# Designing a minibinder for a DUF6985 protein

The target is a DUF6985 domain-containing protein from Vibrionaceae.

Target sequence: MIKTIDKVFGELTFSTAWKRSYDVIFFDKLYKILLIVEENDDDRKTIREEQRDSYIYYSQNKVIIEKKIEEILISYTKEFLSEYGMKEENEDKIINSIEPTVIIFPMVLDDGDLNFGFLFESKFDPENGVGIQYINGNYEVSTQDILT

Starting binder sequence: NRREYYRLMKEAKRLERELRRVDGGPPPTITFRPLPDGTLEPSEPPPQSREELVAELARVYAEIAALLQ

Predicted structure:
């Protein structure tokens, strides 16, 4: 198990990606989740400046971003339930059925991107969950596999 | 070439999701764009036919195969 101290992410441990614990707040609840930084193009397990810049941007705008993600989760889940002909649920039921598990800073595919995302478990779709990815100002939401 | 491989694999996964959706599968990908007034504008990809998706997926798999050669 390899450890490093990154100038931006702090202490990270590598097993299949760089990892540490991280605290987030969704729906006024504190969650201790996994922070993942994916390695880039080599066996050196490199962390790139784009990933550090993404973390800094997220951190500087954390409350705003997390609140927007809350809105997206509710909107997406209501659409999910409607599309599958499932019982419409009130917001409290939706909130209690969704749990964050990971924040991920993906492999850098395009230079200069601000790119990060969240994985959520959902009781409404346990097999696929929900993934929300921020890329350069826009939020994309679908199943977890958009980030994995 | 590792970066290119992962880009192609992400594209293949996207096309497979869209194909499953055309076949009555999981919900689409939705993009939310923040507007200046702070609200979020949703959008979905334009519909593609099953035939278009199958053709695109075949091209992506061919590119992956060529890359791994």
């Amino acid at each position: 198990m390899i450890k490093t101290i990154d100038k931006v992410f702090g202490e990270l441990t590598f097993s299949t990606a760089w990892k540490r614990s991280y605290d987030v707040i969704f729906f006024d609840k504190l969650y201790k989740i996994l922070l993942i930084v994916e390695e880039n193009d080599d066996d050196r397990k490199t962390i790139r400046e784009e990933q550090r810049d993404s973390y800094i941007y997220y951190s500087q705008n954390k409350v705003i971003i997390e609140k927007k993600i809350e809105e997206i989760l509710i909107s997406y889940t209501k659409e999910f339930l409607s599309e599958y002909g499932m019982k419409e649920e009130n917001e409290d039921k939706i909130i209690n059925s969704i749990e964050p598990t990971v924040i991920i800073f993906p492999m850098v595919l395009d230079d200069g991107d601000l790119n990060f995302g969240f994985l959520f478990e959902s009781k409404f779709d346990p097999e696929n969950g929900v993934g929300i990815q921020y890329i350069n100002g826009n939020y994309e939401v679908s199943t977890q596999d958009i980030l994995t | 070439n590792r970066r290119e491989y992962y880009r192609l694999m992400k594209e293949a996964k996207r096309l497979e999701r869209e194909l499953r959706r055309v076949d009555g599968g999981p919900p689409p990908t939705i993009t939310f764009r923040p507007l200046p007034d702070g609200t979020l504008e949703p959008s979905e990809p334009p519909p593609q036919s099953r035939e278009e998706l199958v053709a695109e997926l075949a091209r992506v798999y061919a590119e992956i195969a060529a890359l791994l050669q």

Every structure and effect described here is a computed prediction, with no binding measurements behind it.

1. What do R7Y, R17V and L40I do to the starting binder, the first parent? Predicted binding is greatly reduced. In the parent, Arg7 and Arg17 form salt bridges with the target's Asp110 and Asp145, while Leu40 rests against its Lys68 and Ile72. The new design cannot be placed reliably on the target. Losing the charges is a plausible cause, but no single mutation can be blamed.

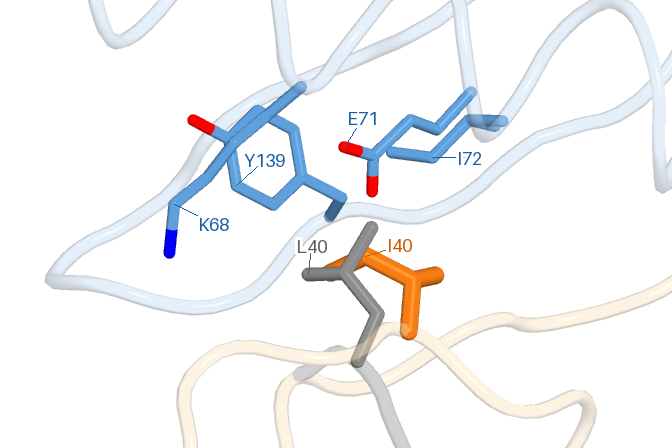
L40I beside Lys68, Glu71, Ile72 and Tyr139, with the old side chain gray, the new one orange and these target residues blue. Only one of the repeated predictions is pictured each time, with dashes for its possible hydrogen bonds; the text counts only contacts that most of the models share.

2. How does P26N, in a binder loop, fare? It is predicted to bind better and becomes the parent. Pro26 only grazes the target's Tyr84, whereas Asn26 hydrogen-bonds to it through the backbone. Nearby, binder Pro28 and Ile30 gain contacts with target Tyr76, though the binder's first helix gives up some of its own. Removing the rigid proline may let the loop settle more comfortably.

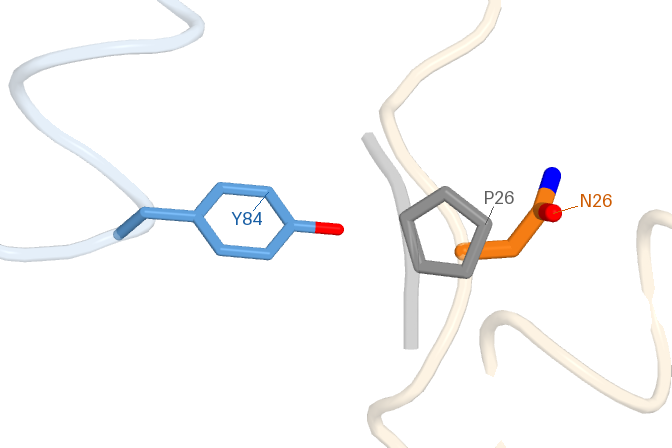
P26N next to the target's Tyr84.

3. What if the neighboring proline changes too, through P27K? This design is predicted to bind much worse. Lys27 keeps the proline's contacts with target Phe80 and Thr143 and adds Tyr84, but binder Arg17 and Arg33 lose their packing against target Asp145 and Asn138. The local contacts do not explain the drop; perhaps this proline holds the loop in a useful shape.

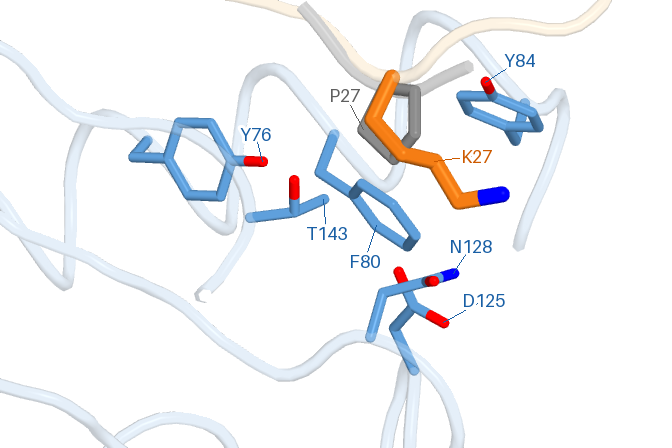
P27K among target residues including Phe80, Tyr84 and Thr143.

4. Does L40H suit the binder's second strand? No, predicted binding is reduced. Leu40 lies against Lys68, Glu71 and Ile72 on a target helix. His40 keeps Lys68 but trades the others for target Tyr139 and a hydrogen bond to the backbone of Gly137. The polar ring seems a poor substitute for nonpolar cover over Ile72.

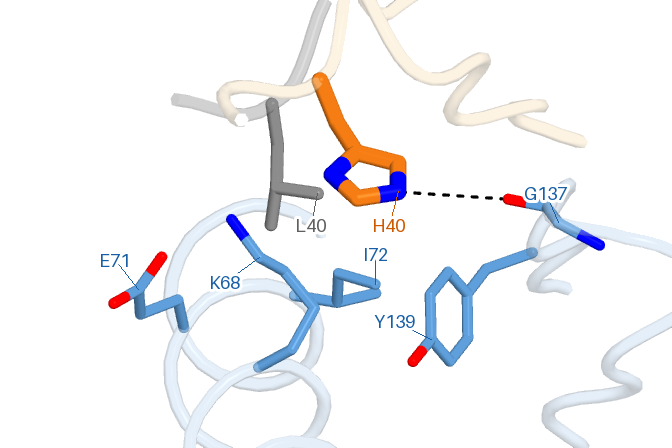
L40H with target Lys68, Glu71, Ile72, Gly137 and Tyr139.

5. What comes of combining R3F, T31S and F32G? Predicted binding is sharply reduced, and no dependable model of the complex emerges. The parent's Arg3 pairs with target Asp111, its Thr31 makes only glancing contact, and its Phe32 sits against target Ile72, Ser75 and Val141. A salt bridge and a large hydrophobic side chain disappear together, so their effects cannot be separated here.

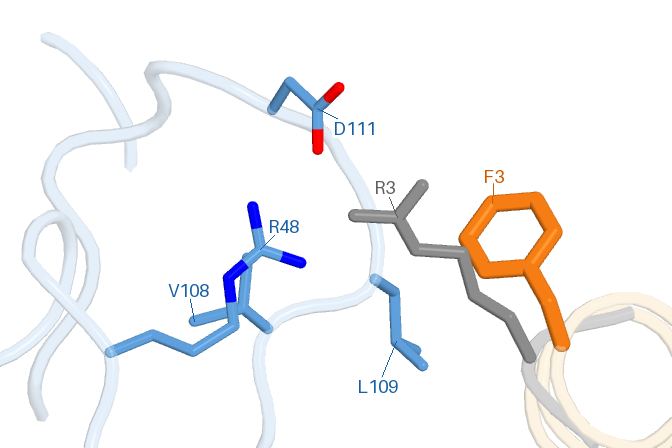
R3F laid onto the parent's pose, near target Arg48, Val108, Leu109 and Asp111.

6. And R2Y, K13R and I30A together? The design is predicted to bind far worse. Tyr2 touches target Asp41 in place of Arg2's salt bridge to Asp42, while Arg13 preserves the hydrogen bond to target Thr148. Ala30 keeps its backbone pairing with target Val141 but loses the isoleucine's contacts with Tyr76 and Glu79. The lost charge, the lost packing or both could be responsible.

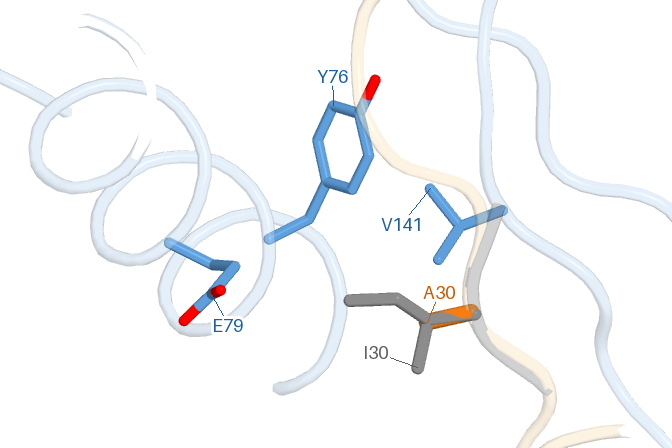
I30A with the target's Tyr76, Glu79 and Val141.

7. Is there room for a larger side chain there, with I30F? Apparently not, as predicted binding is greatly reduced. Phe30 leaves target Tyr76 and Glu79 for Glu83, and its backbone bonds to Ser142 instead of Val141. The binder shifts, and its Arg20 and Arg21 lose salt bridges to target Asp145 and Glu83. The ring is probably too bulky for the space isoleucine fills.

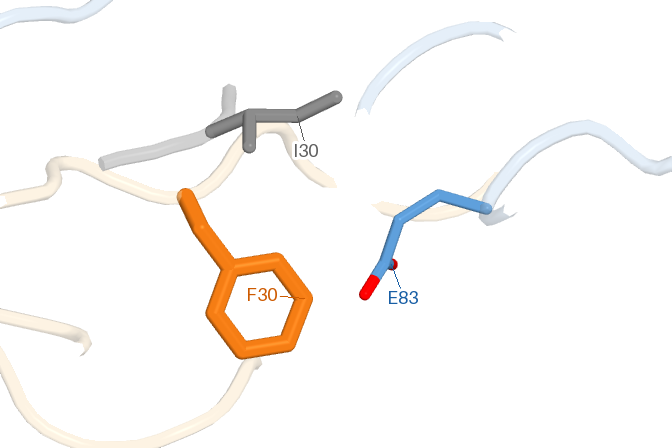
I30F near target Glu83, with the parent laid onto the new pose.

8. What happens when P28Y puts an aromatic ring in the loop? The result is predicted to bind much worse. Tyr28 keeps the proline's contacts and also reaches target Glu79, Phe80, Glu83 and Tyr84. However, binder Pro27 loses Phe80, and binder Arg17 and Arg33 lose packing too. The tyrosine may displace its neighbor, or the loop may need proline's stiffness more than extra contacts.

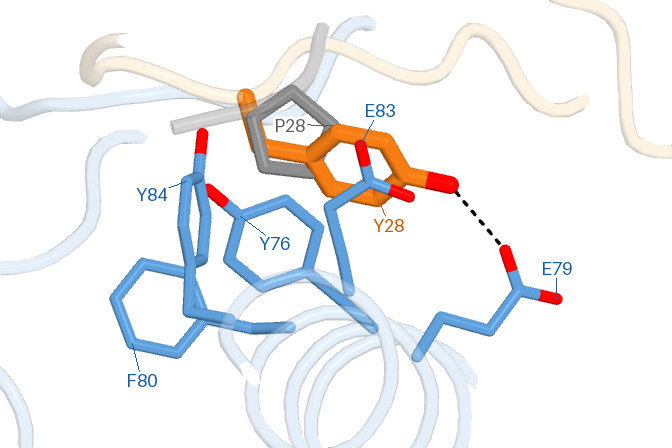
P28Y with target Tyr76, Glu79, Phe80, Glu83 and Tyr84.

9. How does the first helix respond to R3H? Predicted binding is strongly reduced. Arg3 sits near the target's like-charged Arg48, but it also forms a salt bridge with Asp111. His3 still touches target Leu109 and hydrogen-bonds to the nearby backbone, yet makes neither charge interaction. The salt bridge appears to outweigh any repulsion.

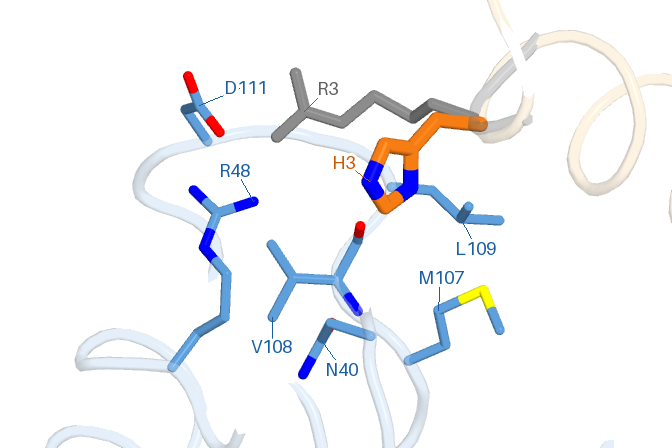
R3H among target residues including Arg48, Val108, Leu109 and Asp111.

10. Can a hydrophobic residue serve at the same position, as in R3I? This design is predicted to bind worse than the parent, though the loss is smaller than with histidine. Ile3 stays against target Leu109 without the salt bridge or the hydrogen bond to the backbone. Nonpolar contact seems to replace only part of what arginine offers.

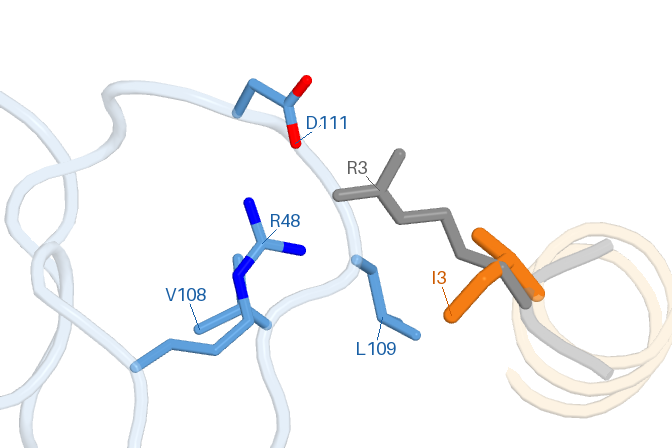
R3I with target Arg48, Val108, Leu109 and Asp111.

11. What if R3G removes that side chain altogether? Predicted binding is greatly reduced. Gly3 hardly reaches target Leu109 and has nothing to offer Asp111. Glycine may also loosen the helix, but the missing salt bridge is a likely cause shared by all the replacements at this position.

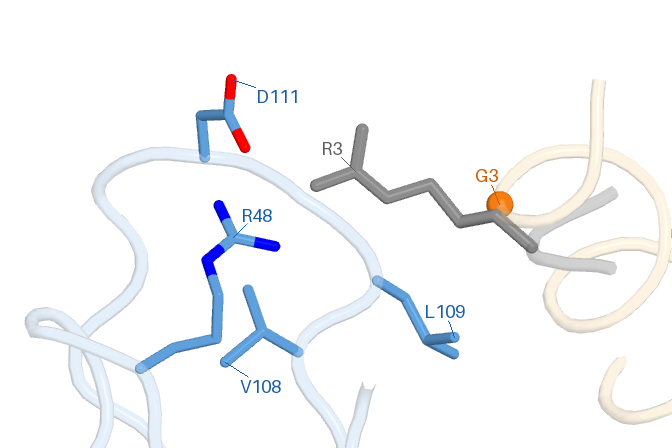
R3G beside the target's Arg48, Val108, Leu109 and Asp111.

12. Further along the helix, what does K13L do? The binder is predicted to bind far worse. Lys13 donates a hydrogen bond to the backbone of target Thr148, which leucine cannot do, and Leu13 finds no lasting contact. Binder Arg17 also loses its packing against target Asp145, and Arg20 its salt bridge there, suggesting that the lysine helps seat this stretch of helix.

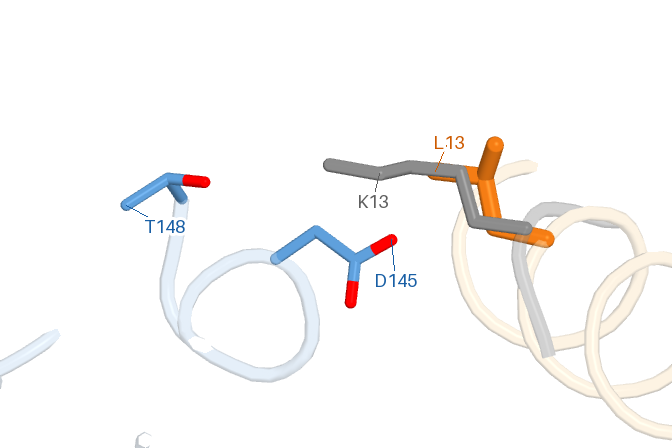
K13L with target Asp145 and Thr148.

13. How does L40Y compare with the parent? Its predicted binding is reduced. Like histidine before it, Tyr40 touches target Lys68 and Tyr139 while giving up Glu71 and Ile72, and binder Pro34 again loses Tyr139. The repeated pattern suggests that rings bearing polar groups sit poorly against this part of the target helix.

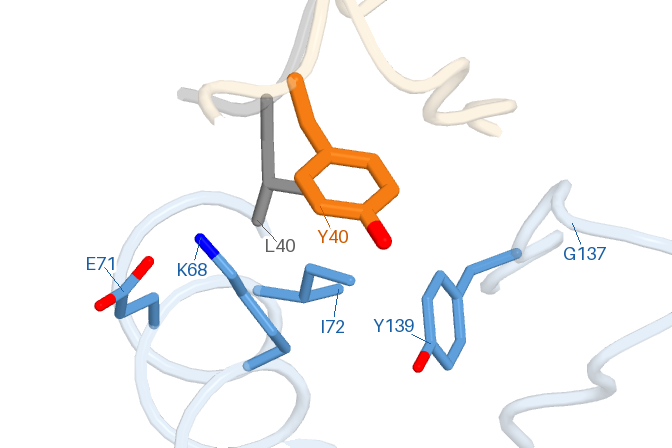
L40Y with target Lys68, Glu71, Ile72, Gly137 and Tyr139.

14. What is the joint effect of R2K, F32Y and L40F? Predicted binding is improved, and all three mutations pass into the new parent. Lys2 forms a salt bridge with target Glu39 instead of Asp42 and touches Met107. Tyr32 keeps target Ile72 and Val141 and exchanges Ser75 for Tyr76, hydrogen-bonding to its backbone. Phe40 adds target Tyr139 while retaining Glu71 and Ile72, which histidine and tyrosine lose. Each change is plausibly helpful, but none is tested alone.

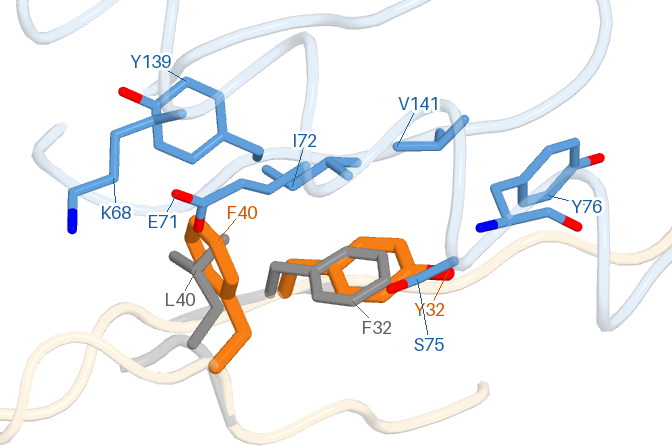
F32Y and L40F among target residues including Lys68, Ile72, Tyr76, Tyr139 and Val141.

15. Does L19I, in the first helix, make a difference? Predicted binding is essentially unchanged, so the parent keeps Leu19. Neither side chain makes steady contact with the target, which fits a neutral swap between similar residues. Binder Lys2 gains a salt bridge to target Asp42 without evident benefit.

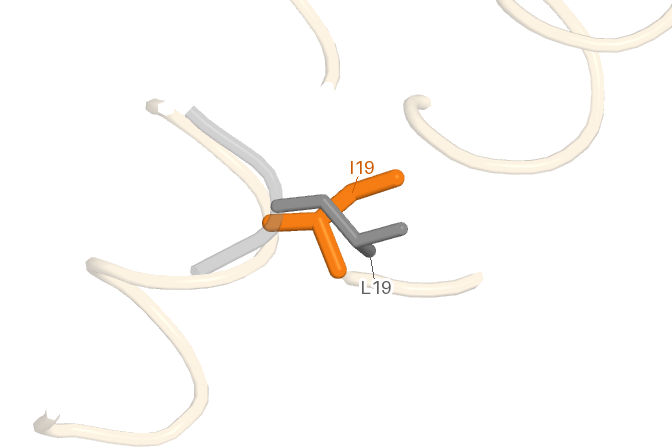
L19I, with no target residue near enough to be drawn.

16. Back in the loop, what does N26F bring? The design is predicted to bind better and takes over as the parent. Phe26 retains the backbone hydrogen bond to target Tyr84 and adds contact with Thr143, while binder Arg7 regains its packing against target Leu109. A backbone bond does not need asparagine's side chain, which probably leaves the position free for a ring that covers more surface.

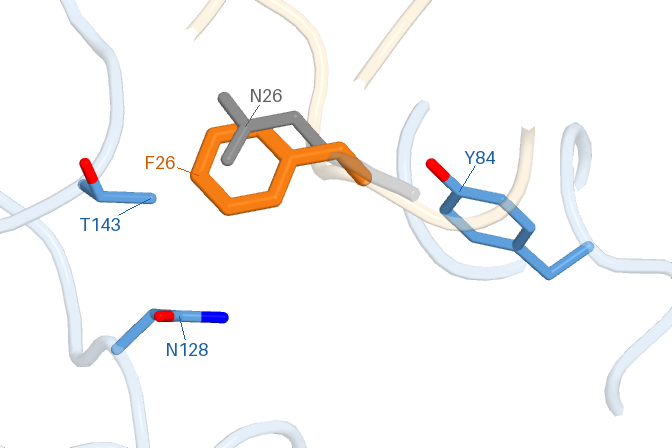
N26F with target Tyr84, Asn128 and Thr143.

17. What about exchanging a ring for a charge with Y6K? Predicted binding stays about the same, and the mutation is not kept. Tyr6 hydrogen-bonds to target Glu38 and lies against Met107 and Leu109. Lys6 forms a salt bridge with Glu38 and touches the same nonpolar pair. Both apparently supply what this site needs, a nonpolar body with a polar tip.

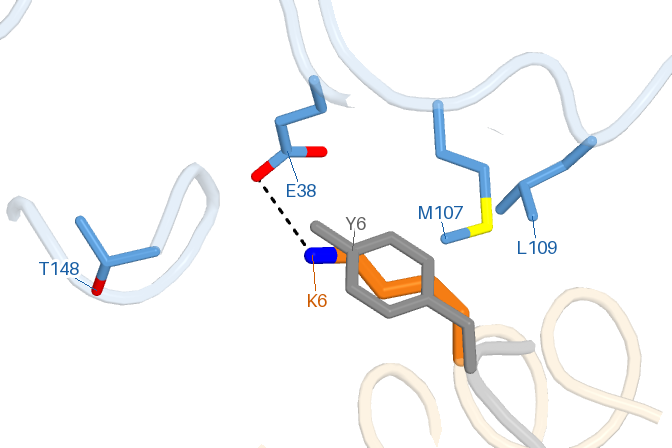
Y6K with target Glu38, Met107, Leu109 and Thr148.

The best design overall is design 16, which carries R2K, P26F, F32Y and L40F relative to the start and is predicted to bind far better than it.

Final binder sequence: NKREYYRLMKEAKRLERELRRVDGGFPPTITYRPLPDGTFEPSEPPPQSREELVAELARVYAEIAALLQ

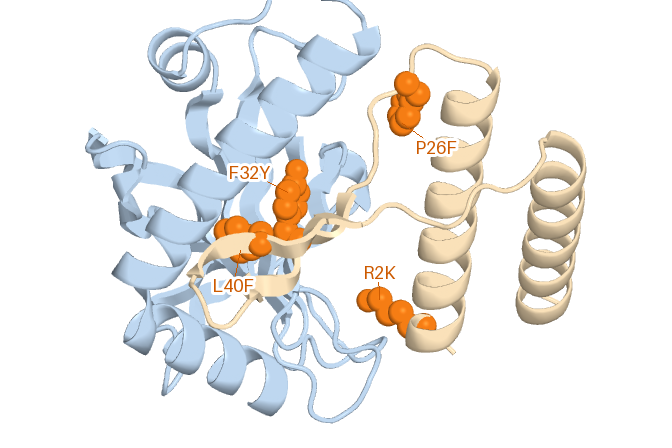
The final complex, with the target pale blue, the binder pale orange and side chains that differ from the start shown as orange spheres.

For this target, the predictions favor a positively charged helix facing its acidic residues and exposed backbone. The clearest cases are binder Arg3, paired with target Asp111, and binder Lys13, bonded to target Thr148. The binder's Lys2, Arg7, Arg17 and Arg21 add salt bridges, though none is tested alone, and position 6 accepts tyrosine or lysine.

In the binder's loop, they favor phenylalanine at 26 and prolines at 27 and 28. The following strand pairs with the backbone of target Tyr139 and Val141, and does best with a medium-sized hydrophobic residue, isoleucine, at 30 and an aromatic ring at 32. Position 40 prefers a nonpolar side chain, leucine or phenylalanine, that stays on target Ile72.

The predictions argue against removing the charge at binder position 3 or 13, replacing Pro27 or Pro28, adding bulk at 30, or placing a polar ring at 40. Shrinking 30 or 32 also looks risky, although that evidence comes only from combined mutations.